# Substitutions in an antibody Fv against probable nicotinate-nucleotide adenylyltransferase

Target, probable nicotinate-nucleotide adenylyltransferase: MKKIGLFGGTFDPPHNGHLLMANEVRFQVGLDEIWFIPNHKPPHKTDRKRADSRHRVKMVEAAIESNPHFRLELIEMEREGPSYTVDTVELLKKRHPEDEFFFMIGADMVEYLPKWHRIDDLLQMITFIGMKRPGYTGSTTYSLLFADVPAFDVSSTLIRQRIMQEKPVDYLLPKAVERYIKEHHLYES

Starting Fv, numbered sequentially along each chain: VH: EVQLVQSGAEVKKPGSSVKVSCKASGGTSSDYAINWVRQAPGQGLEWMGGIDLSEGSINYAQKFQGRVTITADESTSTAYMELSSLRSEDTAVYFCARGKQMWSLKRFIWGQGTMVTVSS VL: QSVLTQPPSASGTPGLRVTISCSGSSSNMGYSSVNWYQHLPGTAPKLLIHSNVLRPSGVPDRFSGSKSGTSASLAISGLQSEDEADYYCAALDIDELGPVFGGGTKLTVL

Structure prediction before any mutation:
């Protein structure tokens, strides 16, 4: 039986902020593994600012390759139609009935949980982990876990913009991801 | 309901190329993926590559990289697969298969198949 | 050679149970689920199992699937003569960036 943190995102590209958050959550909550779950969000066909799903999957693989506690999970890529978190969790629990799942969200998103599709069912299946950045002051009546994550004010959007402008991205993302981006000419103008 | 109609059977000489077409009729969706799968006599199914029109991407199986070219013409709802440098072991039935996206394995709508015979 | 490994043949007795194995690697079954297809010559392949274990609507419950690590199995209980067919496992492969298939298992019902 493993305790597994679920970390969903577009990862376009994955960056050191994602890795820092995943590592801190794993340590602070006491999880065995963090599963990175790239979601399926097709780009516009001609939009060179965005990577298609195959590239995002390969970049996540490259980003987490050196960490034996991080795993790539393709469940969101395999699915068709609208993707609700409760449906993903139901399927994961059927595939892994012996494991315990935790769902990672930004702490600023906790106030929107009542609006999530079938939130009461979801709360019976997993424990949410709110990732708190410095300066977070919100509160909730839900029974959640929280983790303090470092302030790393770098986004995939910033990285994509820098690459389009031929500016350096050193230290913003892993070297293996940077190499993949260059080899495949991702995000170029 | 979408139906896929492929071009007719072909007989080719070694070293030549073949281009198989796959035309969609019926239905209204413009976002889809077309995979190409072949089956040699007495052999299993073998994925050759695909084109994902929802993402604007093309992937080729490693075995066929450099010999296969997959294209699509959205104005005619037709996908194409061209296989070059043909050998006798390329004798097979070639299928196109349509799904919502290239990563989805749940559901394919299959064409009728195109027999390609490579003989001297 | 097929990316996923299946025995080339299997046989079973009507009314009994047969299993068909499928082996993959970390680049496919390590990241994604396994589907199973039934294929009769001259027809389109029919999806029997998706997500390792789930049956689509209309598939009899005598078909079942399982997966452990990089190994998967299709089981057919109450074997019937019409189950004589080719059976394929399939998964997504991160190195191929697309679907991969097993070589197929020809099931004979004796």
């Amino acid at each position: 039986m493993k305790k597994i943190g679920l970390f969903g995102g577009t990862f376009d590209p994955p960056h050191n902020g994602h890795l820092l958050m995943a590592n801190e959550v794993r340590f602070q909550v006491g999880l065995d593994e963090i599963w990175f779950i790239p979601n399926h969000k097709p780009p516009h066909k001609t939009d060179r600012k965005r990577a298609d799903s195959r590239h995002r999957v390969k970049m996540v693989e490259a980003a987490i390759e050196s960490n034996p506690h991080f795993r790539l999970e393709l469940i969101e890529m395999e699915r068709e139609g609208p993707s609700y978190t409760v449906d993903t969790v139901e399927l994961l629990k059927k595939r892994h009935p012996e494991d315990e799942f935790f769902f990672m969200i930004g702490a600023d998103m906790v106030e929107y949980l009542p609006k999530w599709h079938r939130i009461d069912d979801l709360l019976q299946m997993i424990t949410f982990i709110g990732m708190k950045r410095p300066g977070y002051t919100g509160s909730t009546t839900y029974s959640l876990l929280f983790a303090d994550v470092p302030a790393f004010d770098v986004s995939s959007t910033l990285i994509r913009q820098r690459i389009m402008q031929e500016k350096p991205v050193d230290y913003l993302l892993p070297k293996a991801v940077e190499r993949y981006i260059k080899e495949h000419h991702l995000y170029e103008s | 309901e979408v139906q896929l109609v492929q071009s007719g059977a072909e007989v080719k000489k070694p070293g030549s190329s073949v281009k198989v077409s796959c035309k969609a009729s019926g239905g209204t969706s413009s976002d889809y993926a077309i995979n190409w799968v072949r089956q040699a006599p007495g052999q299993g199914l073998e994925w050759m590559g695909g084109i994902d029109l929802s993402e604007g991407s093309i992937n080729y199986a490693q075995k066929f990289q450099g010999r296969v070219t997959i294209t699509a013409d959205e104005s005619t709802s037709t996908a194409y697969m061209e296989l070059s440098s043909l050998r006798s072991e390329d004798t097979a039935v070639y299928f196109c298969a349509r799904g919502k996206q290239m990563w989805s394995l749940k559901r394919f709508i299959w064409g009728q198949g195109t027999m390609v015979t490579v003989s001297s | 050679q097929s990316v996923l490994t299946q025995p080339p043949s299997a046989s079973g007795t009507p009314g009994l149970r047969v299993t068909i194995s499928c082996s993959g690697s970390s680049s496919n079954m390590g990241y994604s689920s396994v589907n199973w297809y039934q294929h009769l010559p001259g027809t389109a392949p029919k999806l029997l199992i998706h997500s390792n274990v789930l049956r689509p609507s209309g598939v009899p419950d005598r078909f079942s699937g399982s997966k452990s690590g990089t190994s998967a199995s299709l089981a057919i209980s109450g074997l019937q003569s019409e189950d004589e067919a080719d059976y394929y496992c399939a998964a997504l492969d991160i190195d191929e960036l697309g679907p991969v298939f097993g070589g197929g298992t020809k099931l004979t019902v004796l």

All structures and binding outcomes are predictions drawn from modeled interfaces, not measurements.

(1) The first design combines light-chain Y31F and D95A. Y31 lies against target L72 and L74, sharing a backbone hydrogen bond with L74, while D95 forms a salt bridge with target K58 near E61. Should the pair be adopted, the target is predicted to be held more weakly. F31 keeps the tyrosine's contacts, but A95 has no stable partner, which points to the lost salt bridge. The starting Fv remains the working design.

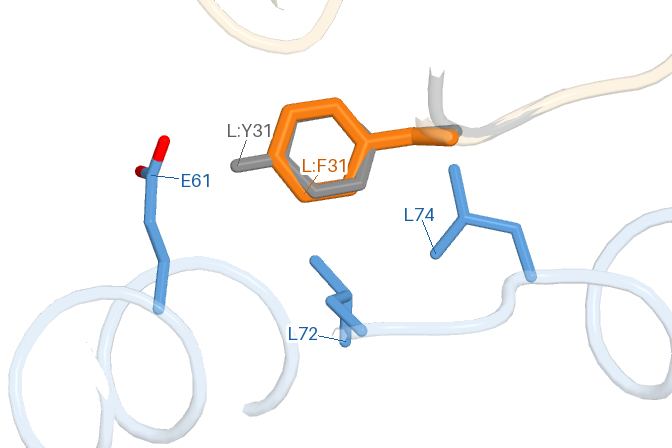
Light-chain Y31F is shown with the old side chain gray, the new one orange, and target E61, L72 and L74 blue. The close-ups each come from a single predicted structure, whose polar contacts are dashed; the description keeps to bonds found in a majority of the models.

(2) Heavy-chain Q101D accompanies light-chain L97Q. Q101 hydrogen-bonds to target H40 and the backbone of M77 and R79, and L97 rests on target R54 and K58. The substitutions are expected to render the binder less potent than the working design and are dropped. D101 retains only H40, and Q97 only R54. Placing a carboxylate near the target's acidic E78 and E80 may be costly, as may losing the packing on K58.

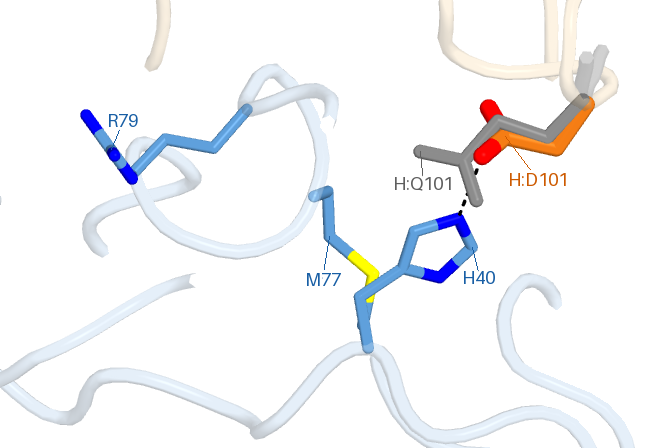
Heavy-chain Q101D is shown with target H40, M77 and R79.

(3) This design carries heavy-chain E55K and K106T. E55, in CDR-H2, hydrogen-bonds to target S53 and contacts H40, P42, P43 and D52, whereas K106 only grazes target E80. The predicted effect is a sharp reduction in binding, and no reliable complex emerges. Lysine probably cannot replace glutamate as a hydrogen-bond acceptor for S53, although K106T may contribute.

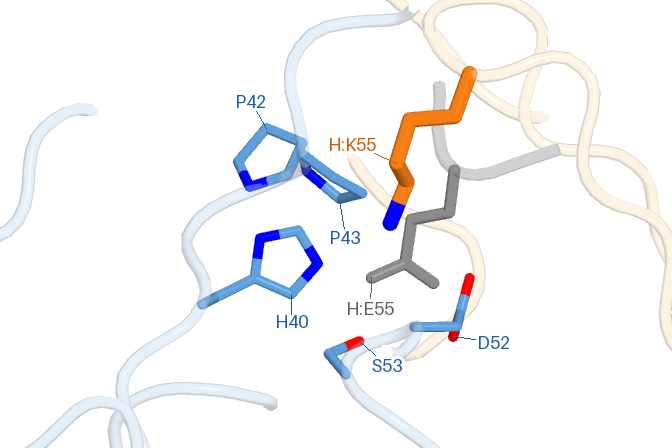
Heavy-chain E55K is shown with target H40, P42, P43, D52 and S53.

(4) Light-chain L54F and D95N alter a leucine touching target K94 and the aspartate paired with target K58. In their presence, modeled binding appears diminished. F54 still meets K94, while N95 reduces the salt bridge to a neutral hydrogen bond. Together with design 1, this suggests that the charge at light-chain position 95 matters.

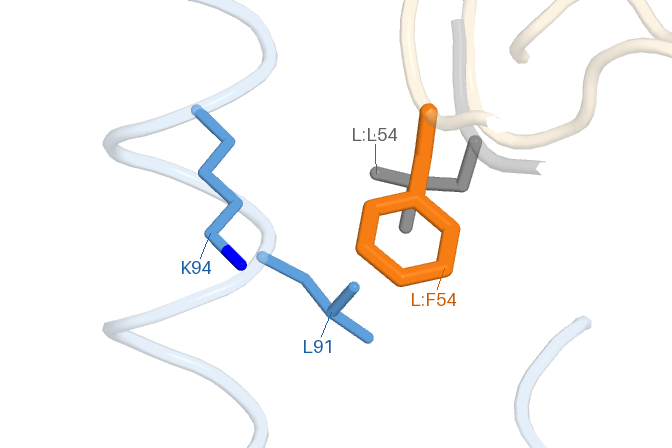
Light-chain L54F is shown with target L91 and K94.

(5) Heavy-chain S104G and light-chain S51T replace serines that hydrogen-bond to target E80 and R95, respectively. Should both be adopted, the target is expected to be held far more weakly. The Fv cannot be placed with confidence. Glycine removes a hydroxyl and may loosen CDR-H3, while threonine's extra methyl may crowd CDR-L2.

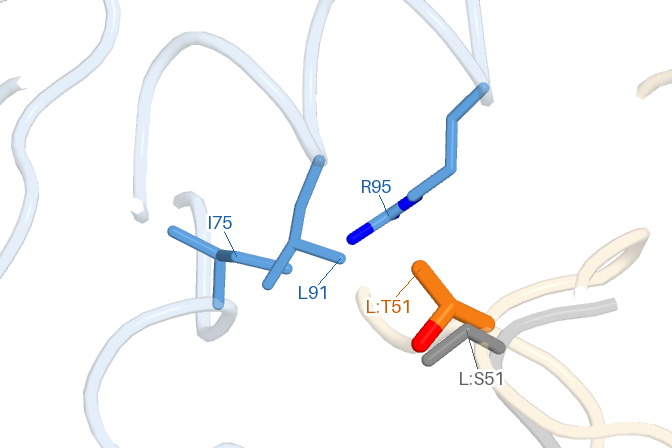
Light-chain S51T is shown with target I75, L91 and R95.

(6) Heavy-chain L53D is paired with light-chain Y31W. L53 brushes target K45, and Y31 sits against target L72 and L74. The pair is predicted to render the binder much less potent than the working design. With no dependable binding mode, the cause is uncertain, but the larger indole might disrupt the backbone hydrogen bond to L74.

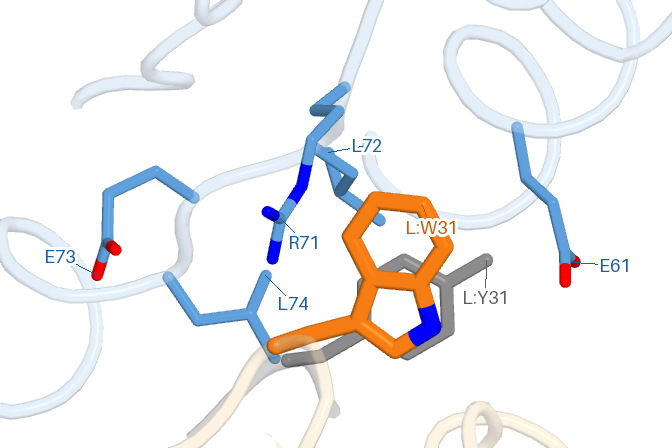
Light-chain Y31W is shown with target E61 and R71 through L74.

(7) Heavy-chain I58W accompanies light-chain I94P. The I58 backbone hydrogen-bonds to target R54, and I94 lies along the same target helix at V57, K58 and E61. What these substitutions do in the model is greatly reduce binding, leaving the complex ill-defined. Proline may distort CDR-L3, or tryptophan may be too bulky for its place in CDR-H2.

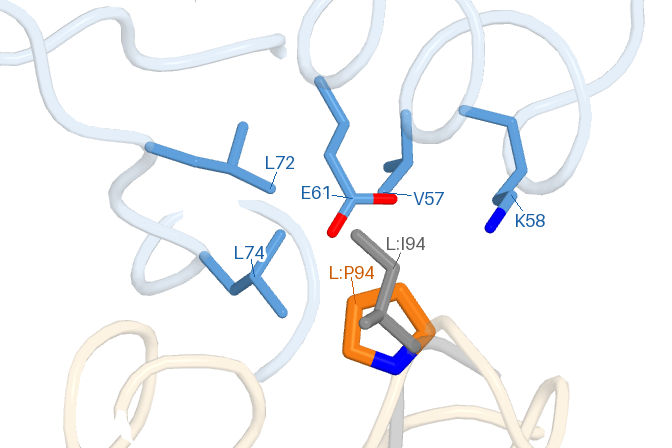
Light-chain I94P is shown with target V57, K58 and E61.

(8) Light-chain I94R and D95R change both the isoleucine on that helix and the aspartate bridging to target K58. With them present, predicted binding is severely diminished, and no credible arrangement is found. Adjacent arginines plausibly repel K58 while sacrificing the salt bridge and the nonpolar contact with target V57.

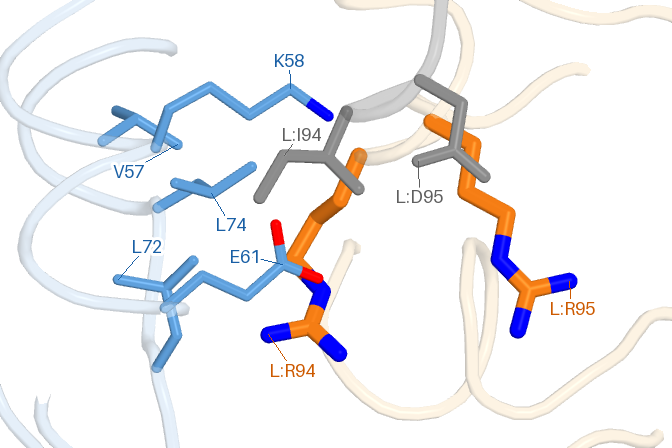
Light-chain I94R and D95R are shown with target V57, K58 and E61.

(9) This design combines heavy-chain W103Y and light-chain S33E. W103 hydrogen-bonds to target S53 and covers R54, V57 and M77, while S33 hydrogen-bonds to target E78 and R95. Should the pair be adopted, a far weaker hold on the target is predicted. The model settles on no trustworthy orientation. Tyrosine may underfill the indole's site, and glutamate may be repelled by E78.

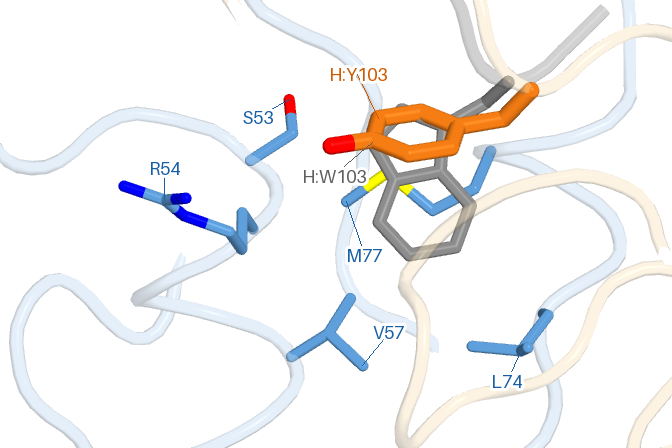
Heavy-chain W103Y is shown with target S53, R54, V57, L74 and M77.

(10) Heavy-chain S57A and N59G trim CDR-H2. S57 scarcely reaches target D52 and R54, whereas N59 lies against R54 and hydrogen-bonds to it. The binder is expected to remain about equally potent, so the working design is still the starting Fv. A57 now contacts D52, G59 largely releases R54, and light-chain S32 gains a hydrogen bond to target E78. These gains and losses may cancel.

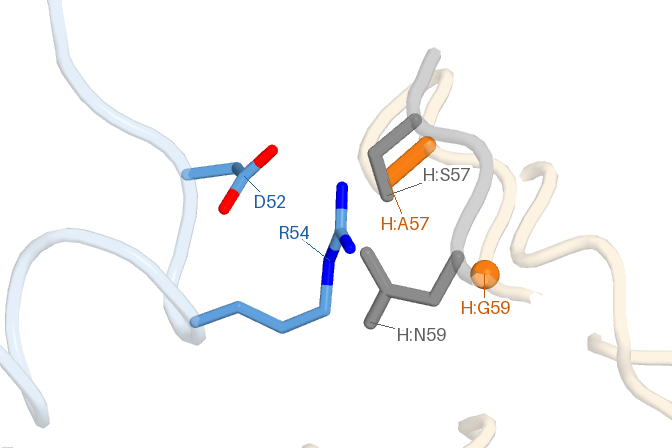
Heavy-chain S57A and N59G are shown with target D52 and R54.

(11) Heavy-chain Q101G and M102R change neighbors in CDR-H3. Q101 bonds to target H40 and the M77 and R79 backbone, while M102 has no persistent contact. Their computed effect is a large boost in binding, and both enter the working design. G101 gives up the glutamine's contacts, and R102 lies against target R54 despite their like charges. Heavy-chain S57 also settles onto R54 as W103 leaves it. Glycine may let the loop relax, and arginines can stack face to face, but neither substitution can be credited alone.

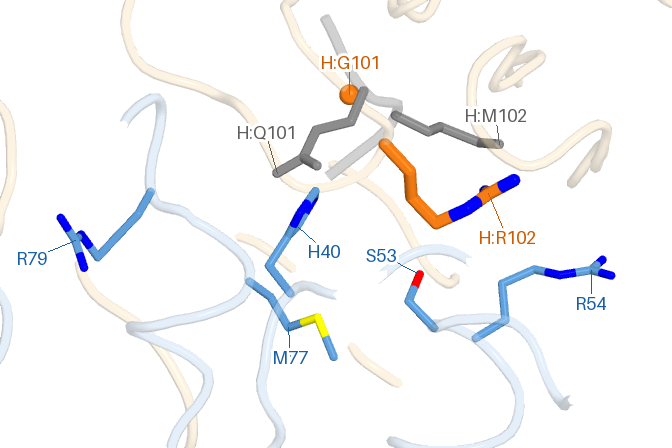
Heavy-chain Q101G and M102R are shown with target H40, R54, M77 and R79.

(12) Heavy-chain S57T and light-chain S32A replace serines resting on target R54 and L74, respectively. In their presence, modeled binding appears greatly diminished, and the pair is set aside. T57 shifts to target D52, A32 only skims target L74 and E78, and light-chain S33 stops packing against target R95. These modest changes do not readily explain so large a loss.

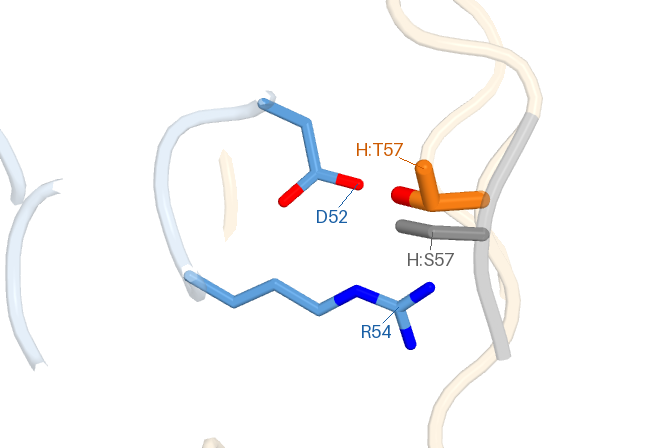
Heavy-chain S57T is shown with target D52 and R54.

(13) Heavy-chain S57T is now paired with light-chain N52D. S57 contacts target R54, and N52 lies just within reach of target R95. Should these be adopted, the target is predicted to be held more tightly, and both are carried forward. T57 stays on R54, while the new aspartate forms a salt bridge with R95. That bridge probably outweighs the hydrogen bonds to R95 lost by light-chain S33 and S51, as well as the nearby positive charge of light-chain K67.

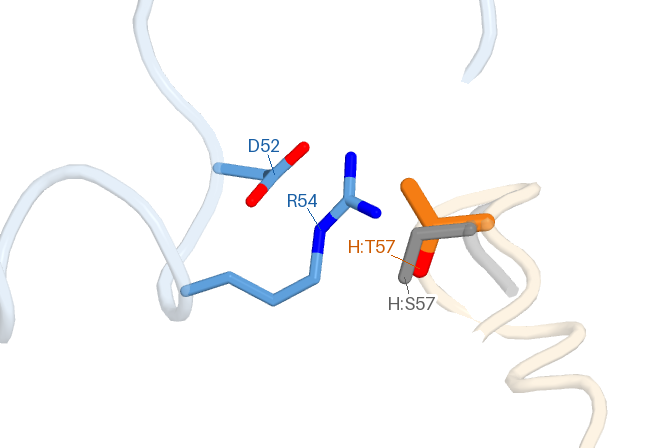
Heavy-chain S57T is shown beside target D52 and R54.

(14) This design carries heavy-chain S54G and W103F. S54 grazes target P43 and K45, while W103 hydrogen-bonds to target S53 and spans V57, L74 and M77. The substitutions are expected to render the binder far less potent than the working design and are dropped. F103 touches only S53 and M77, without the hydrogen bond, and heavy-chain T57 and R102 both leave target R54. Read with design 9, this suggests that the site favors the indole's breadth and NH donor.

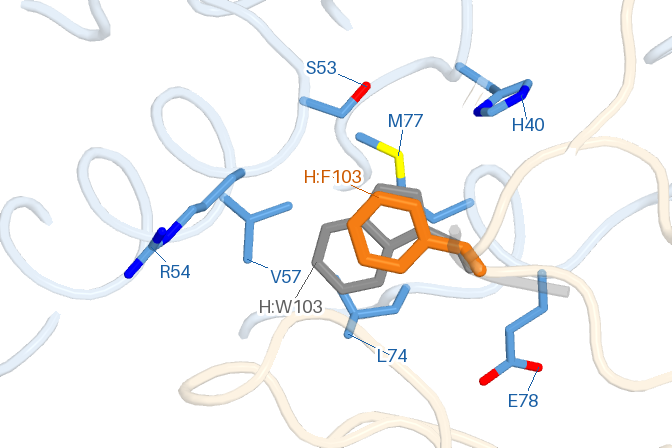
Heavy-chain W103F is shown with target S53, R54, V57, L74 and M77.

(15) Light-chain S32A and L92I alter residues lying against target L74 and E78, respectively. What the pair does is boost predicted binding, and both join the working design. A32 makes only glancing contact with target L74, E78 and R95, and I92 makes none that persists, so the contacts do not explain the gain. The contrast with design 12 shows that S32A cannot be judged apart from the substitutions around it.

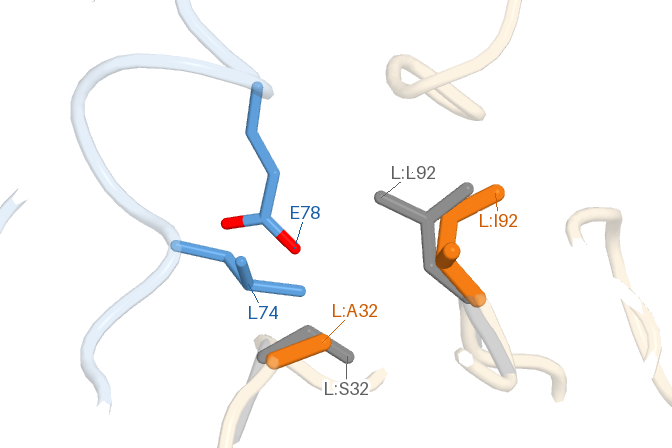
Light-chain S32A and L92I are shown with target L74 and E78.

The best design overall carries heavy-chain S57T, Q101G and M102R with light-chain S32A, N52D and L92I. Its interface is modeled with confidence, and it is predicted to bind far better than the starting Fv.

Final sequence: VH: EVQLVQSGAEVKKPGSSVKVSCKASGGTSSDYAINWVRQAPGQGLEWMGGIDLSEGTINYAQKFQGRVTITADESTSTAYMELSSLRSEDTAVYFCARGKGRWSLKRFIWGQGTMVTVSS VL: QSVLTQPPSASGTPGLRVTISCSGSSSNMGYASVNWYQHLPGTAPKLLIHSDVLRPSGVPDRFSGSKSGTSASLAISGLQSEDEADYYCAAIDIDELGPVFGGGTKLTVL

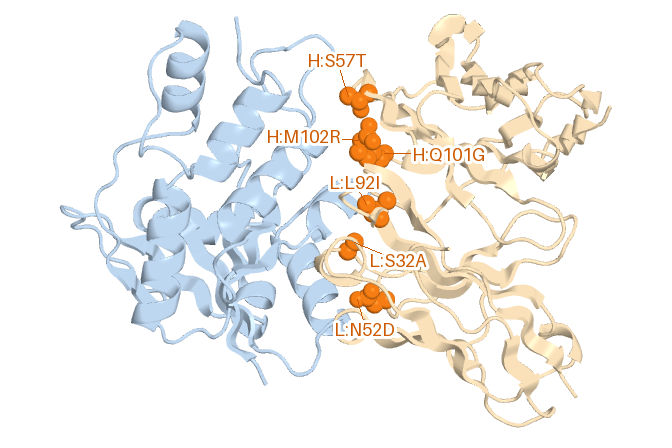
The final complex is shown with the target pale blue, the binder pale orange, and side chains that differ from the start as orange spheres.

On the heavy chain, the predictions favor tryptophan at 103, bonded to target S53 and spread over V57, L74 and M77. It is preceded by glycine and arginine at 101 and 102, with the arginine against target R54. They also favor keeping the acceptor E55 for target S53 and the hydroxyl of S104 for target E80, which heavy-chain K100, K106 and R107 also contact in the final model.

On the light chain, they favor aspartates at 52 and 95, opposite target R95 and K58. Nonpolar I94 stays on the target helix, Y31 against target L72 and L74, and small residues at 32 and 33 beside target E78.

The predictions disfavor designs that reverse the charge of heavy-chain E55, remove that of light-chain D95, or shrink heavy-chain W103. Designs with an acid at heavy-chain 101 or light-chain 33, tryptophan at light-chain 31, or proline or arginine at light-chain 94 also fare worse. Because every design changes two residues together, these single-position preferences remain inferences.